Q: The target is thioredoxin from flowering plants (Mesangiospermae), with this sequence: MGANFSMVESESGPSRVVIDFSATWCGPCQFIEPTFKELSSKYTNVDFVKIDVDELEAVAQEFAVEAMPTFIFVKKGKVVDKVVGARKDELQTKIEKHRT

The starting minibinder is: DLKDQLKNNFPDMEFDYDPRDGYIEQTLKLELKGKDRAFLVEIIQDIKDLSKIMIQVSQRVNGKFSPLAFRENISPEEVIELIKELKKKFLAQ

In silico complex, binder last:
Amino acid sequence: MGANFSMVESESGPSRVVIDFSATWCGPCQFIEPTFKELSSKYTNVDFVKIDVDELEAVAQEFAVEAMPTFIFVKKGKVVDKVVGARKDELQTKIEKHRT
Amino acid sequence: DLKDQLKNNFPDMEFDYDPRDGYIEQTLKLELKGKDRAFLVEIIQDIKDLSKIMIQVSQRVNGKFSPLAFRENISPEEVIELIKELKKKFLAQ
């Protein structure tokens, strides 16, 4: 993985990021979007980032995104997990797993 | 059920199946050998109404995604017909 979120590797605070790789035309992405917003409001110690694969193609390729939506979990600048597809309960379960 | 219909109609295709979230998601990737190209199928059913299905068909070409078809509130039979059309396009490559 060449893409690190180095600004979140600081020892001064939480460095947990969930990256939502999506596209505006993606029906499954729209299906899970309300859940993603609810979770971002619930887990305020986790940074939630949305990346449009049509706008940032090189970033999506670097994270090996092969389907949408894909949620990449980053902790202290390292990829620790992912969720492929609009899998609402798995998304919440993995946020719980990695938020500490 | 749709999982059985997919298996019966497309025994040569392996759909990834996830029934854990109050809905069922099934996904398929068809990669073209020797080409940086794949067809992608994503199917979502609500367990409370298995007769109404969302399906997104897309392709990935040299790392770039583009849509081919999107349908919602369609039947299992309509899903099968759409995938038959995709299979014809895939085999014509």

A: Every structure and outcome here is computed, and none comes from a binding measurement.

Q: What does Ile24Glu + Glu25Asn + Lys29Leu do to the binder? Ile24 has no steady target contact. Glu25 touches the target's Gly85, hydrogen-bonds to its Ala86 backbone and forms a salt bridge with its Arg87, while Lys29 pairs with its Glu66.

A: The variant ranks far worse than the starting design, which stays the reference, and has no reliable predicted pose. Lost salt bridges or a new charge disturbing the second strand could be responsible.

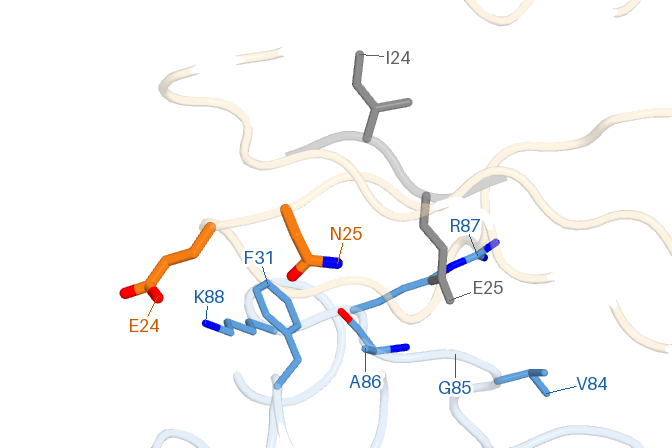
Glu25Asn and Ile24Glu, overlaid on the reference pose near the target's Gly85, Ala86 and Arg87, with old side chains gray, new ones orange and target residues blue. In every panel, a dashed line is a polar contact in that particular model; the text counts only contacts that most of the models share.

Q: And Ser66Val? This serine, on the binder's fifth strand, only grazes the target's Trp25.

A: The predicted effect is strongly negative, and the binder's placement becomes uncertain. So faint a contact does not explain the loss.

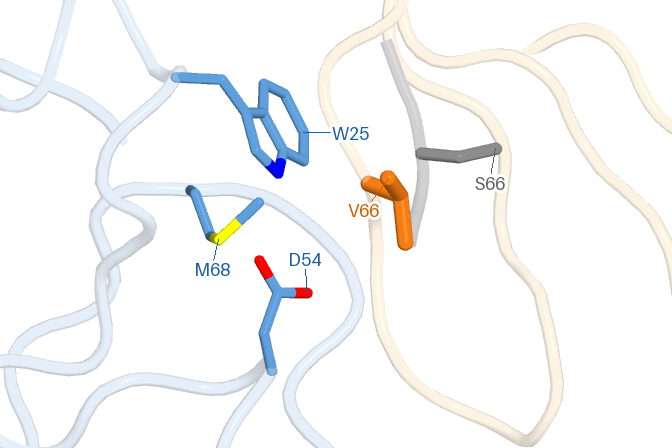
Ser66Val, overlaid on the reference pose near the target's Trp25, Asp54 and Met68.

Q: What about Ile44Trp + Gln56Trp + Ser66Phe? Besides Ser66's faint contact, Ile44 rests against the target's Pro28 and Phe31, and Gln56 meets its Trp25 and Pro28 while hydrogen-bonding to its Gly27 backbone.

A: This ranks lower, with no dependable pose. The large rings may crowd the surface around the target's Pro28, and tryptophan probably cannot reproduce glutamine's hydrogen bond.

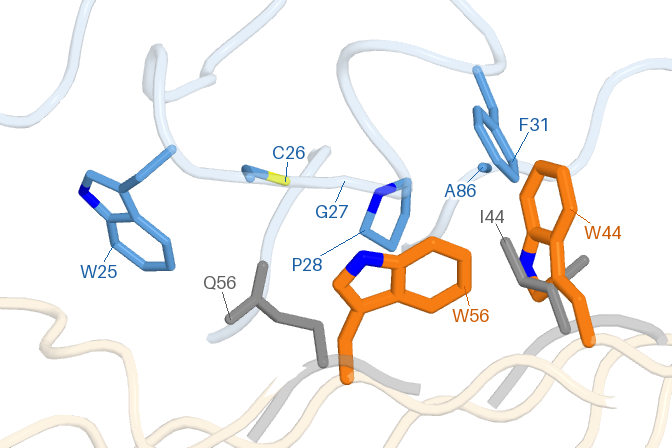
Gln56Trp and Ile44Trp beside the target's Trp25, Gly27, Pro28 and Phe31.

Q: How does Gln26Leu fare? Gln26 sits on the binder's second strand, without steady target contact.

A: It ranks far better and becomes the reference. Leucine makes no steady contact either, but the binder's Phe65 now reaches the target's Val53. The binder's Arg20 leaves the like-charged target Arg87 and loses its salt bridge to Glu90. The benefit is presumably indirect: a hydrophobic side chain may steady the sheet that faces the target.

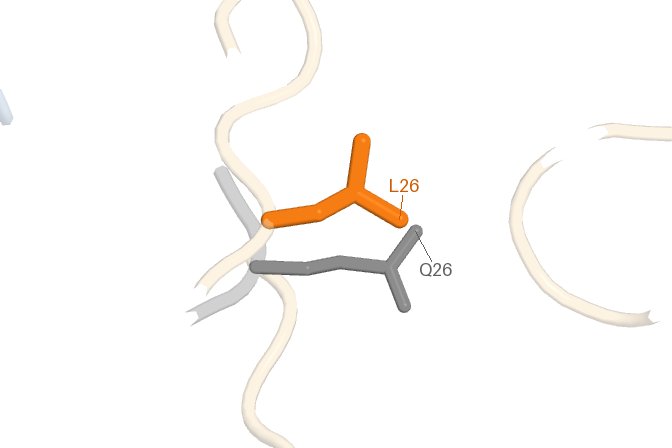
Gln26Leu, with no target residue close enough to show.

Q: What happens with Tyr23Met? The binder's Tyr23 lies against the target's Phe31 and Lys88 and hydrogen-bonds to the backbone of Ala86 and Lys88.

A: The modelled interaction gets weaker. Methionine keeps only the Phe31 contact. It has neither ring nor hydroxyl, so the lost packing and hydrogen bonds are the likely cause.

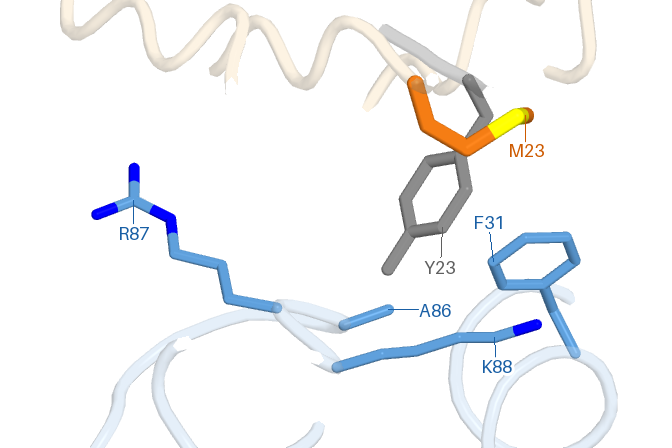
Tyr23Met near the target's Phe31, Ala86 and Lys88.

Q: And Arg20Phe? In the reference, this binder loop residue touches the target's Asp89 and forms a salt bridge with it.

A: By the model, the variant is much less likely to bind. Phenylalanine reaches the target's Phe31, Lys88 and Asp89, but the salt bridge is gone. This charged edge of the site seems a poor home for a nonpolar ring.

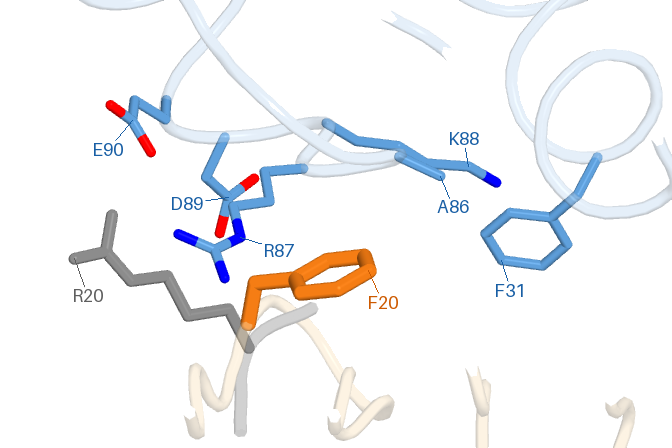
Arg20Phe near the target's Phe31, Lys88 and Asp89.

Q: What of Leu40Phe + Phe65Asn? The binder's Leu40 brushes the target's Glu66 and Ala67, while Phe65 nestles among its Trp25, Val53 and Val65 through Met68.

A: The ranking is about the same, so the reference stays. Phe40 presses against the target's Glu66 and Ala67, and Asn65 hydrogen-bonds to its Val65 backbone. The binder's Arg60 shifts from the target's Glu66 to the backbone of Ala64 and Val65, and the binder's Glu42 gains contact with Gly85. These contacts may offset the lost aromatic packing.

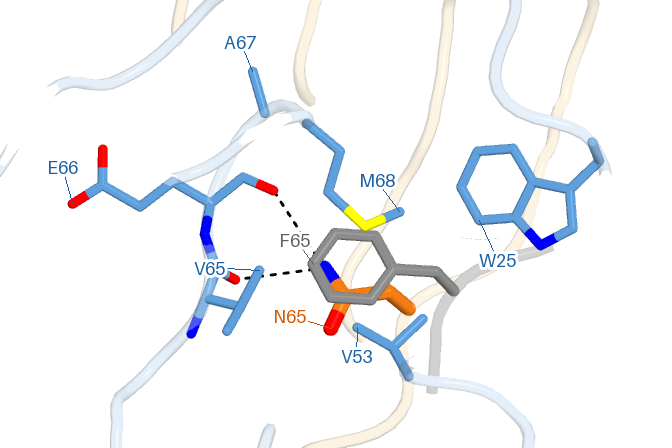
Phe65Asn beside the target's Trp25, Val53, Val65 and Met68.

Q: How about Asp16Arg + Ile44Leu + Gly63Leu? The binder's Asp16 pairs with the target's Arg87, Ile44 contacts its Pro28 and Phe31, and Gly63 skims its Gln61.

A: That ranks far lower, and the model cannot settle on a complex. Arg16 could repel the target's Arg87, Leu44 could fit differently, or the loop could need glycine's flexibility. The causes cannot be separated.

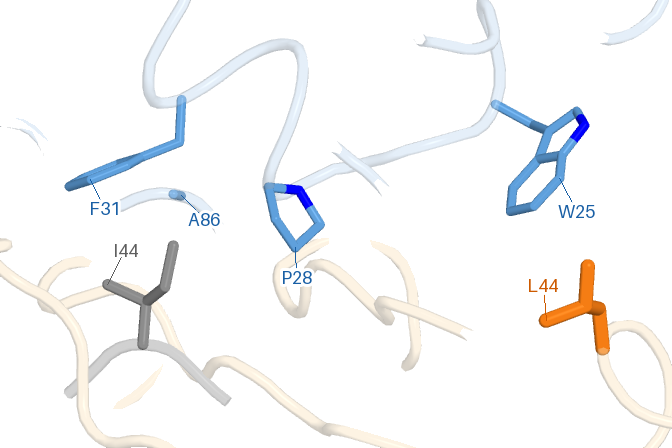
Ile44Leu, overlaid on the reference pose near the target's Pro28, Phe31 and Ala86.

Q: What does Ile44Tyr + Pro67His give? Ile44 covers the target's Pro28 and Phe31, and the binder's Pro67 leans on its Trp25.

A: A large negative effect is predicted, with no trustworthy pose. Tyrosine may be too bulky, and histidine gives up the compact, rigid ring that meets the target's tryptophan.

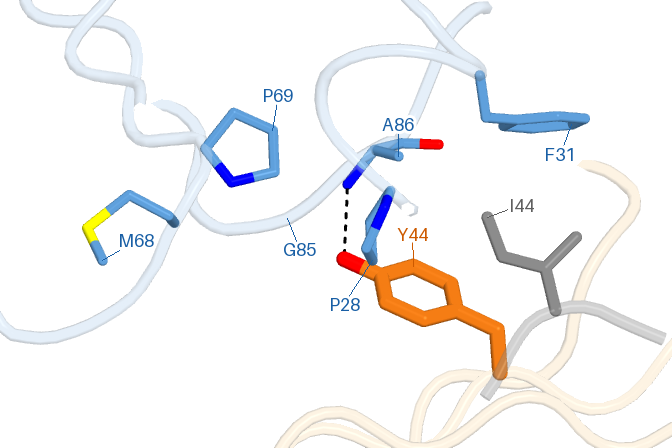
Ile44Tyr near the target's Pro28, Phe31 and Ala86.

Q: And Ile44Phe alone, at that same contact with the target's Pro28 and Phe31?

A: It ranks far worse, again without a reliable placement. Here the loss belongs to the binder's position 44. Phenylalanine is also hydrophobic, so isoleucine's compact, branched shape probably matters.

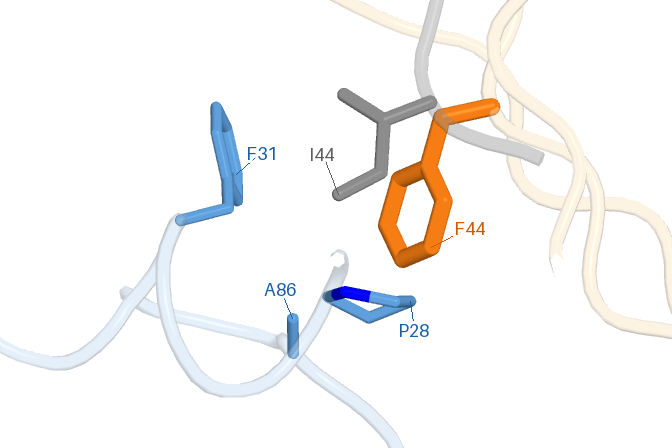
Ile44Phe beside the target's Pro28, Phe31 and Ala86.

Q: What about Asp16Gly + Phe65Asp? The binder's Asp16 bridges to the target's Arg87, and Phe65 fills the patch around its Trp25, Val53 and Met68.

A: The modelled interaction gets much weaker, and the pose is unresolved. Aspartate would bring a negative charge to a largely nonpolar patch beside the target's Glu66, while glycine removes a salt bridge and may loosen the first strand.

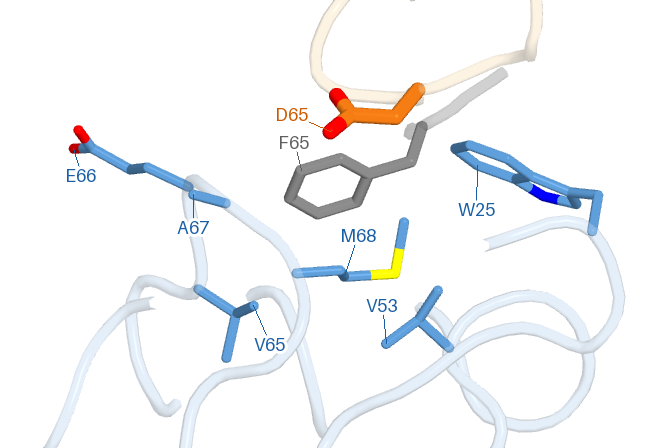
Phe65Asp among the target's Trp25, Val53, Glu66 and Met68.

Q: How does Arg20Glu + Lys48Glu + Leu86Asn do? Arg20 pairs with the target's Asp89. The binder's Lys48, in a loop, and Leu86, in a helix, have no steady target contact.

A: The predicted effect is positive, and all three changes enter the reference. Glu20 touches the target's Arg87 and Asp89 and hydrogen-bonds to the backbone of Lys88 and Asp89, despite the like charge on Asp89. Those backbone groups begin a helix, where a carboxylate is often welcome. Glu48 and Asn86 stay off the interface, so Glu20 is the plausible contributor, though it is not isolated.

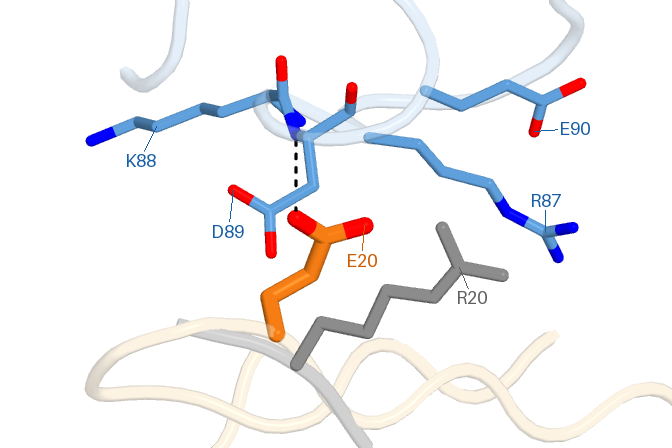
Arg20Glu beside the target's Arg87, Lys88, Asp89 and Glu90.

Q: And Glu20Tyr + Phe65Tyr? Glu20 holds that helix backbone, and Phe65 sits against the target's Trp25, Val53 and Val65 through Met68.

A: The variant ranks far lower. Tyr20 keeps only contact with the target's Arg87. Tyr65 hydrogen-bonds to the target's Val65 backbone but loses Glu66 and Ala67. The binder's Tyr23 also loses its backbone hydrogen bonds. A ring at position 20 may again be the trouble, although Tyr65 could share the blame.

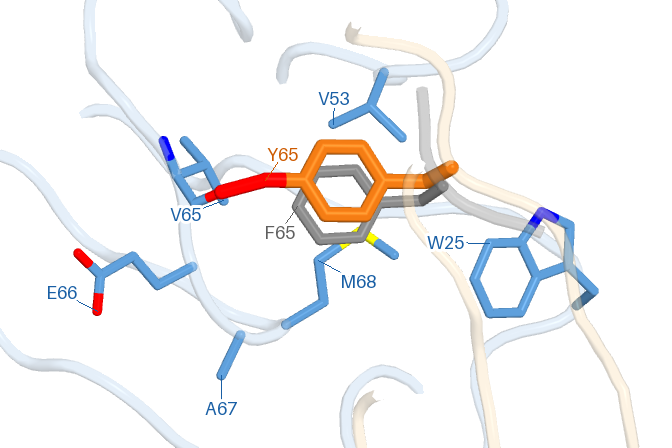
Phe65Tyr near the target's Trp25, Val53, Val65 and Met68.

Q: What does Asp12Glu do? This binder loop residue has no steady target contact.

A: The ranking is essentially unchanged, and the reference stays. Glutamate keeps the charge and is likewise clear of the target, which probably explains the indifference.

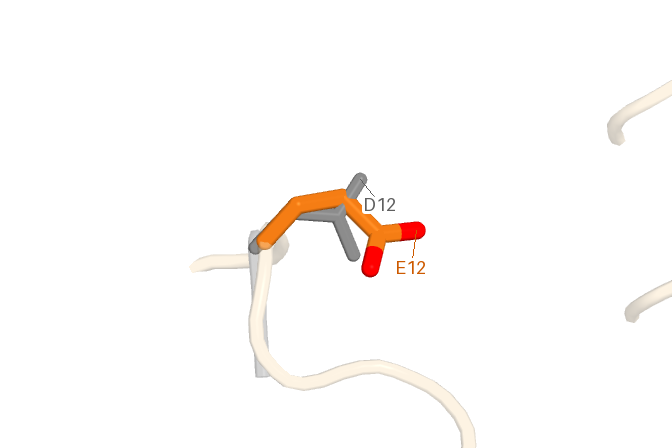
Asp12Glu, with no target residue near enough to draw.

Q: What about Glu25Phe + Ile44Met? The binder's Glu25 touches the target's Gly85 and Ala86, hydrogen-bonds to the Ala86 backbone and pairs with Arg87. Ile44 meets its Pro28 and Phe31.

A: By the model, this is less likely to bind. Phe25 lies against the target's Ala86 and Arg87 without polar bonds, and Met44 keeps Phe31 but trades Pro28 for Ala86. The binder's Glu20 and Tyr23 lose hydrogen bonds to the target's Lys88 and Ala86, respectively. The new side chains may displace their neighbors.

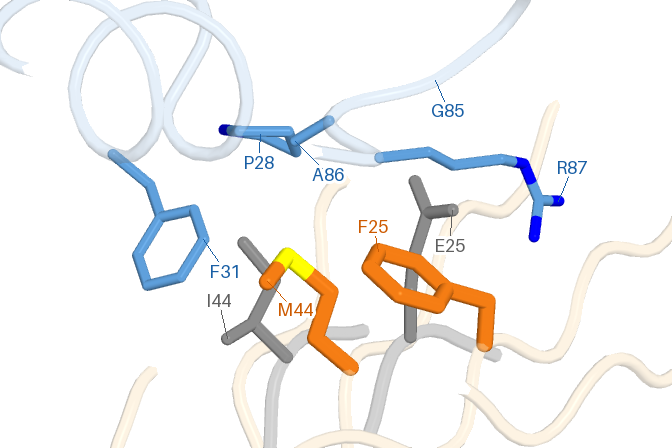
Glu25Phe and Ile44Met near the target's Phe31, Ala86 and Arg87.

Q: And Glu42Val + Ser66Tyr + Pro67Leu? The binder's Glu42 touches the target's Pro28 and hydrogen-bonds to its Ala86 backbone. Ser66 grazes its Trp25, and Pro67 rests on that ring.

A: It ranks much worse. Val42 keeps the target's Pro28 but loses the hydrogen bond, while Tyr66 and Leu67 meet Trp25 much as before. The binder's Asp21 gains contacts along the target's Arg87 to Asp89 as Asp18 and Glu20 lose some. The missing Ala86 bond or an altered fifth strand could explain the drop.

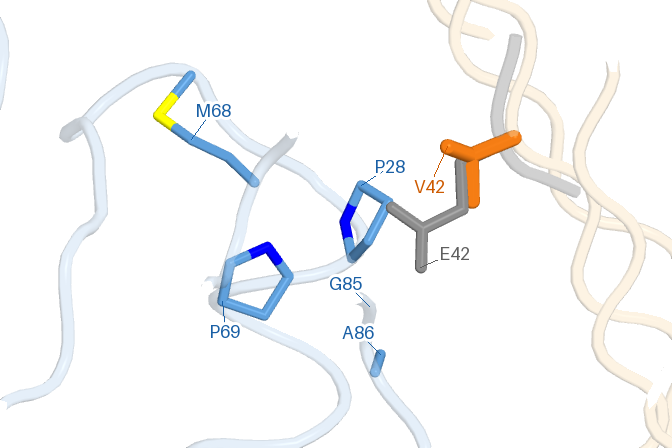
Glu42Val near the target's Pro28, Gly85 and Ala86.

Q: How does Asp12Glu + Glu25Ala fare? Asp12 is off the interface, while Glu25 contacts the target's Gly85 and Ala86, with a hydrogen bond to the Ala86 backbone and a salt bridge to Arg87.

A: The variant ranks higher and becomes the reference. Ala25 has no steady target contact. The binder's Asp21 now meets the target's Arg87 and Lys88 and hydrogen-bonds to the Lys88 backbone, while Glu20 loses those partners and Asp16 loses its salt bridge. Since Asp12Glu alone is neutral, Glu25Ala probably drives the gain, perhaps by letting this acidic region settle with less crowding.

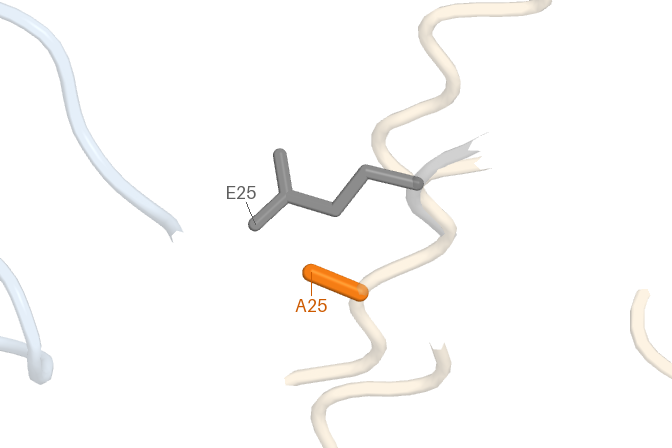
Glu25Ala, with the earlier binder overlaid on the variant's pose and no target residue near enough to draw.

Q: What about Leu40Arg + Glu42Trp + Pro67Phe? The binder's Leu40 brushes the target's Glu66, Glu42 touches its Pro28 and Gly85 and hydrogen-bonds to its Ala86 backbone, and Pro67 meets its Trp25.

A: The predicted effect is strongly negative, and no convincing pose emerges. All three side chains grow, so crowding is plausible, as is loss of the Ala86 hydrogen bond.

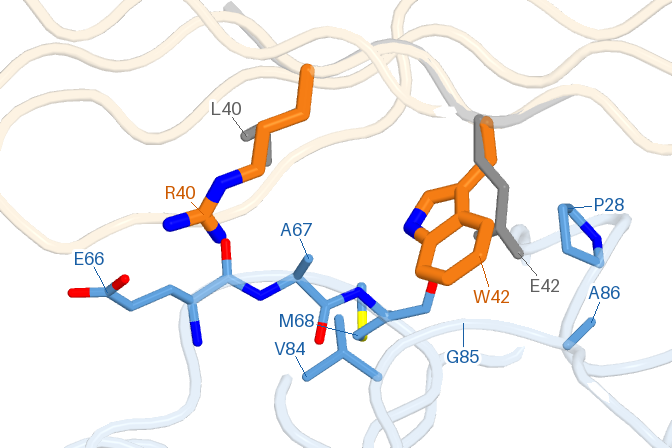
Glu42Trp and Leu40Arg, overlaid on the reference pose near the target's Pro28, Glu66, Gly85 and Ala86.

Q: Which design ranks best overall?

A: The one carrying Asp12Glu + Arg20Glu + Glu25Ala + Gln26Leu + Lys48Glu + Leu86Asn. It ranks far better than the start, with a confidently predicted interface. Its sequence is: DLKDQLKNNFPEMEFDYDPEDGYIALTLKLELKGKDRAFLVEIIQDIEDLSKIMIQVSQRVNGKFSPLAFRENISPEEVIELIKENKKKFLAQ

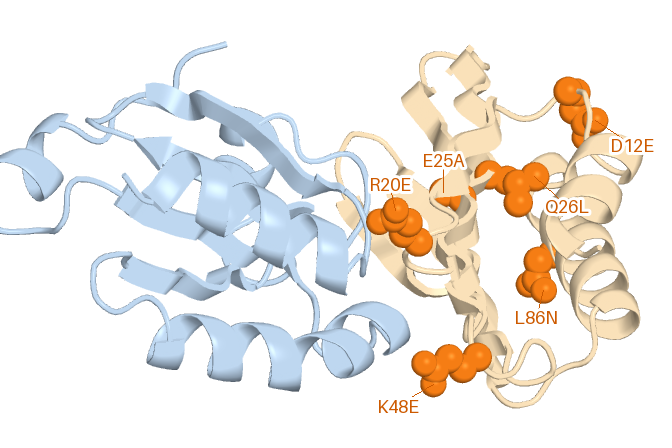
The final complex, with the target pale blue, the binder pale orange and the changed side chains as orange spheres.

Q: What does this target want from a binder?

A: The predictions favor a close-fitting sheet over the target's Trp25, Gly27, Pro28 and Phe31. The binder supplies compact Ile44 and Pro67, nonpolar Met54 and Phe70, small Ser58, and Gln56 for a backbone hydrogen bond. Its Phe65 covers the patch around the target's Val53 and Met68, though asparagine is tolerated there alongside Phe40. Nearby, the binder's Lys29, Arg60 and Lys64 meet the target's Glu66 and Glu57.

Along the target's Gly85 to Glu90, the predictions favor acidic binder residues: Asp18 pairs with Arg87, and Asp21 and Glu42 hydrogen-bond to the backbone. Tyrosine is preferred to methionine at the binder's position 23, although in the final pose it only rests against the target's Gly85 and Arg87. A small residue appears to suit position 25, and leucine at 26 helps without steady target contact.

The predictions argue against aromatic rings at binder positions 20 and 44 and valine at 66. Replacing Glu42 or Pro67, or putting aspartate at 65, also looks risky, though that evidence comes only from combined changes.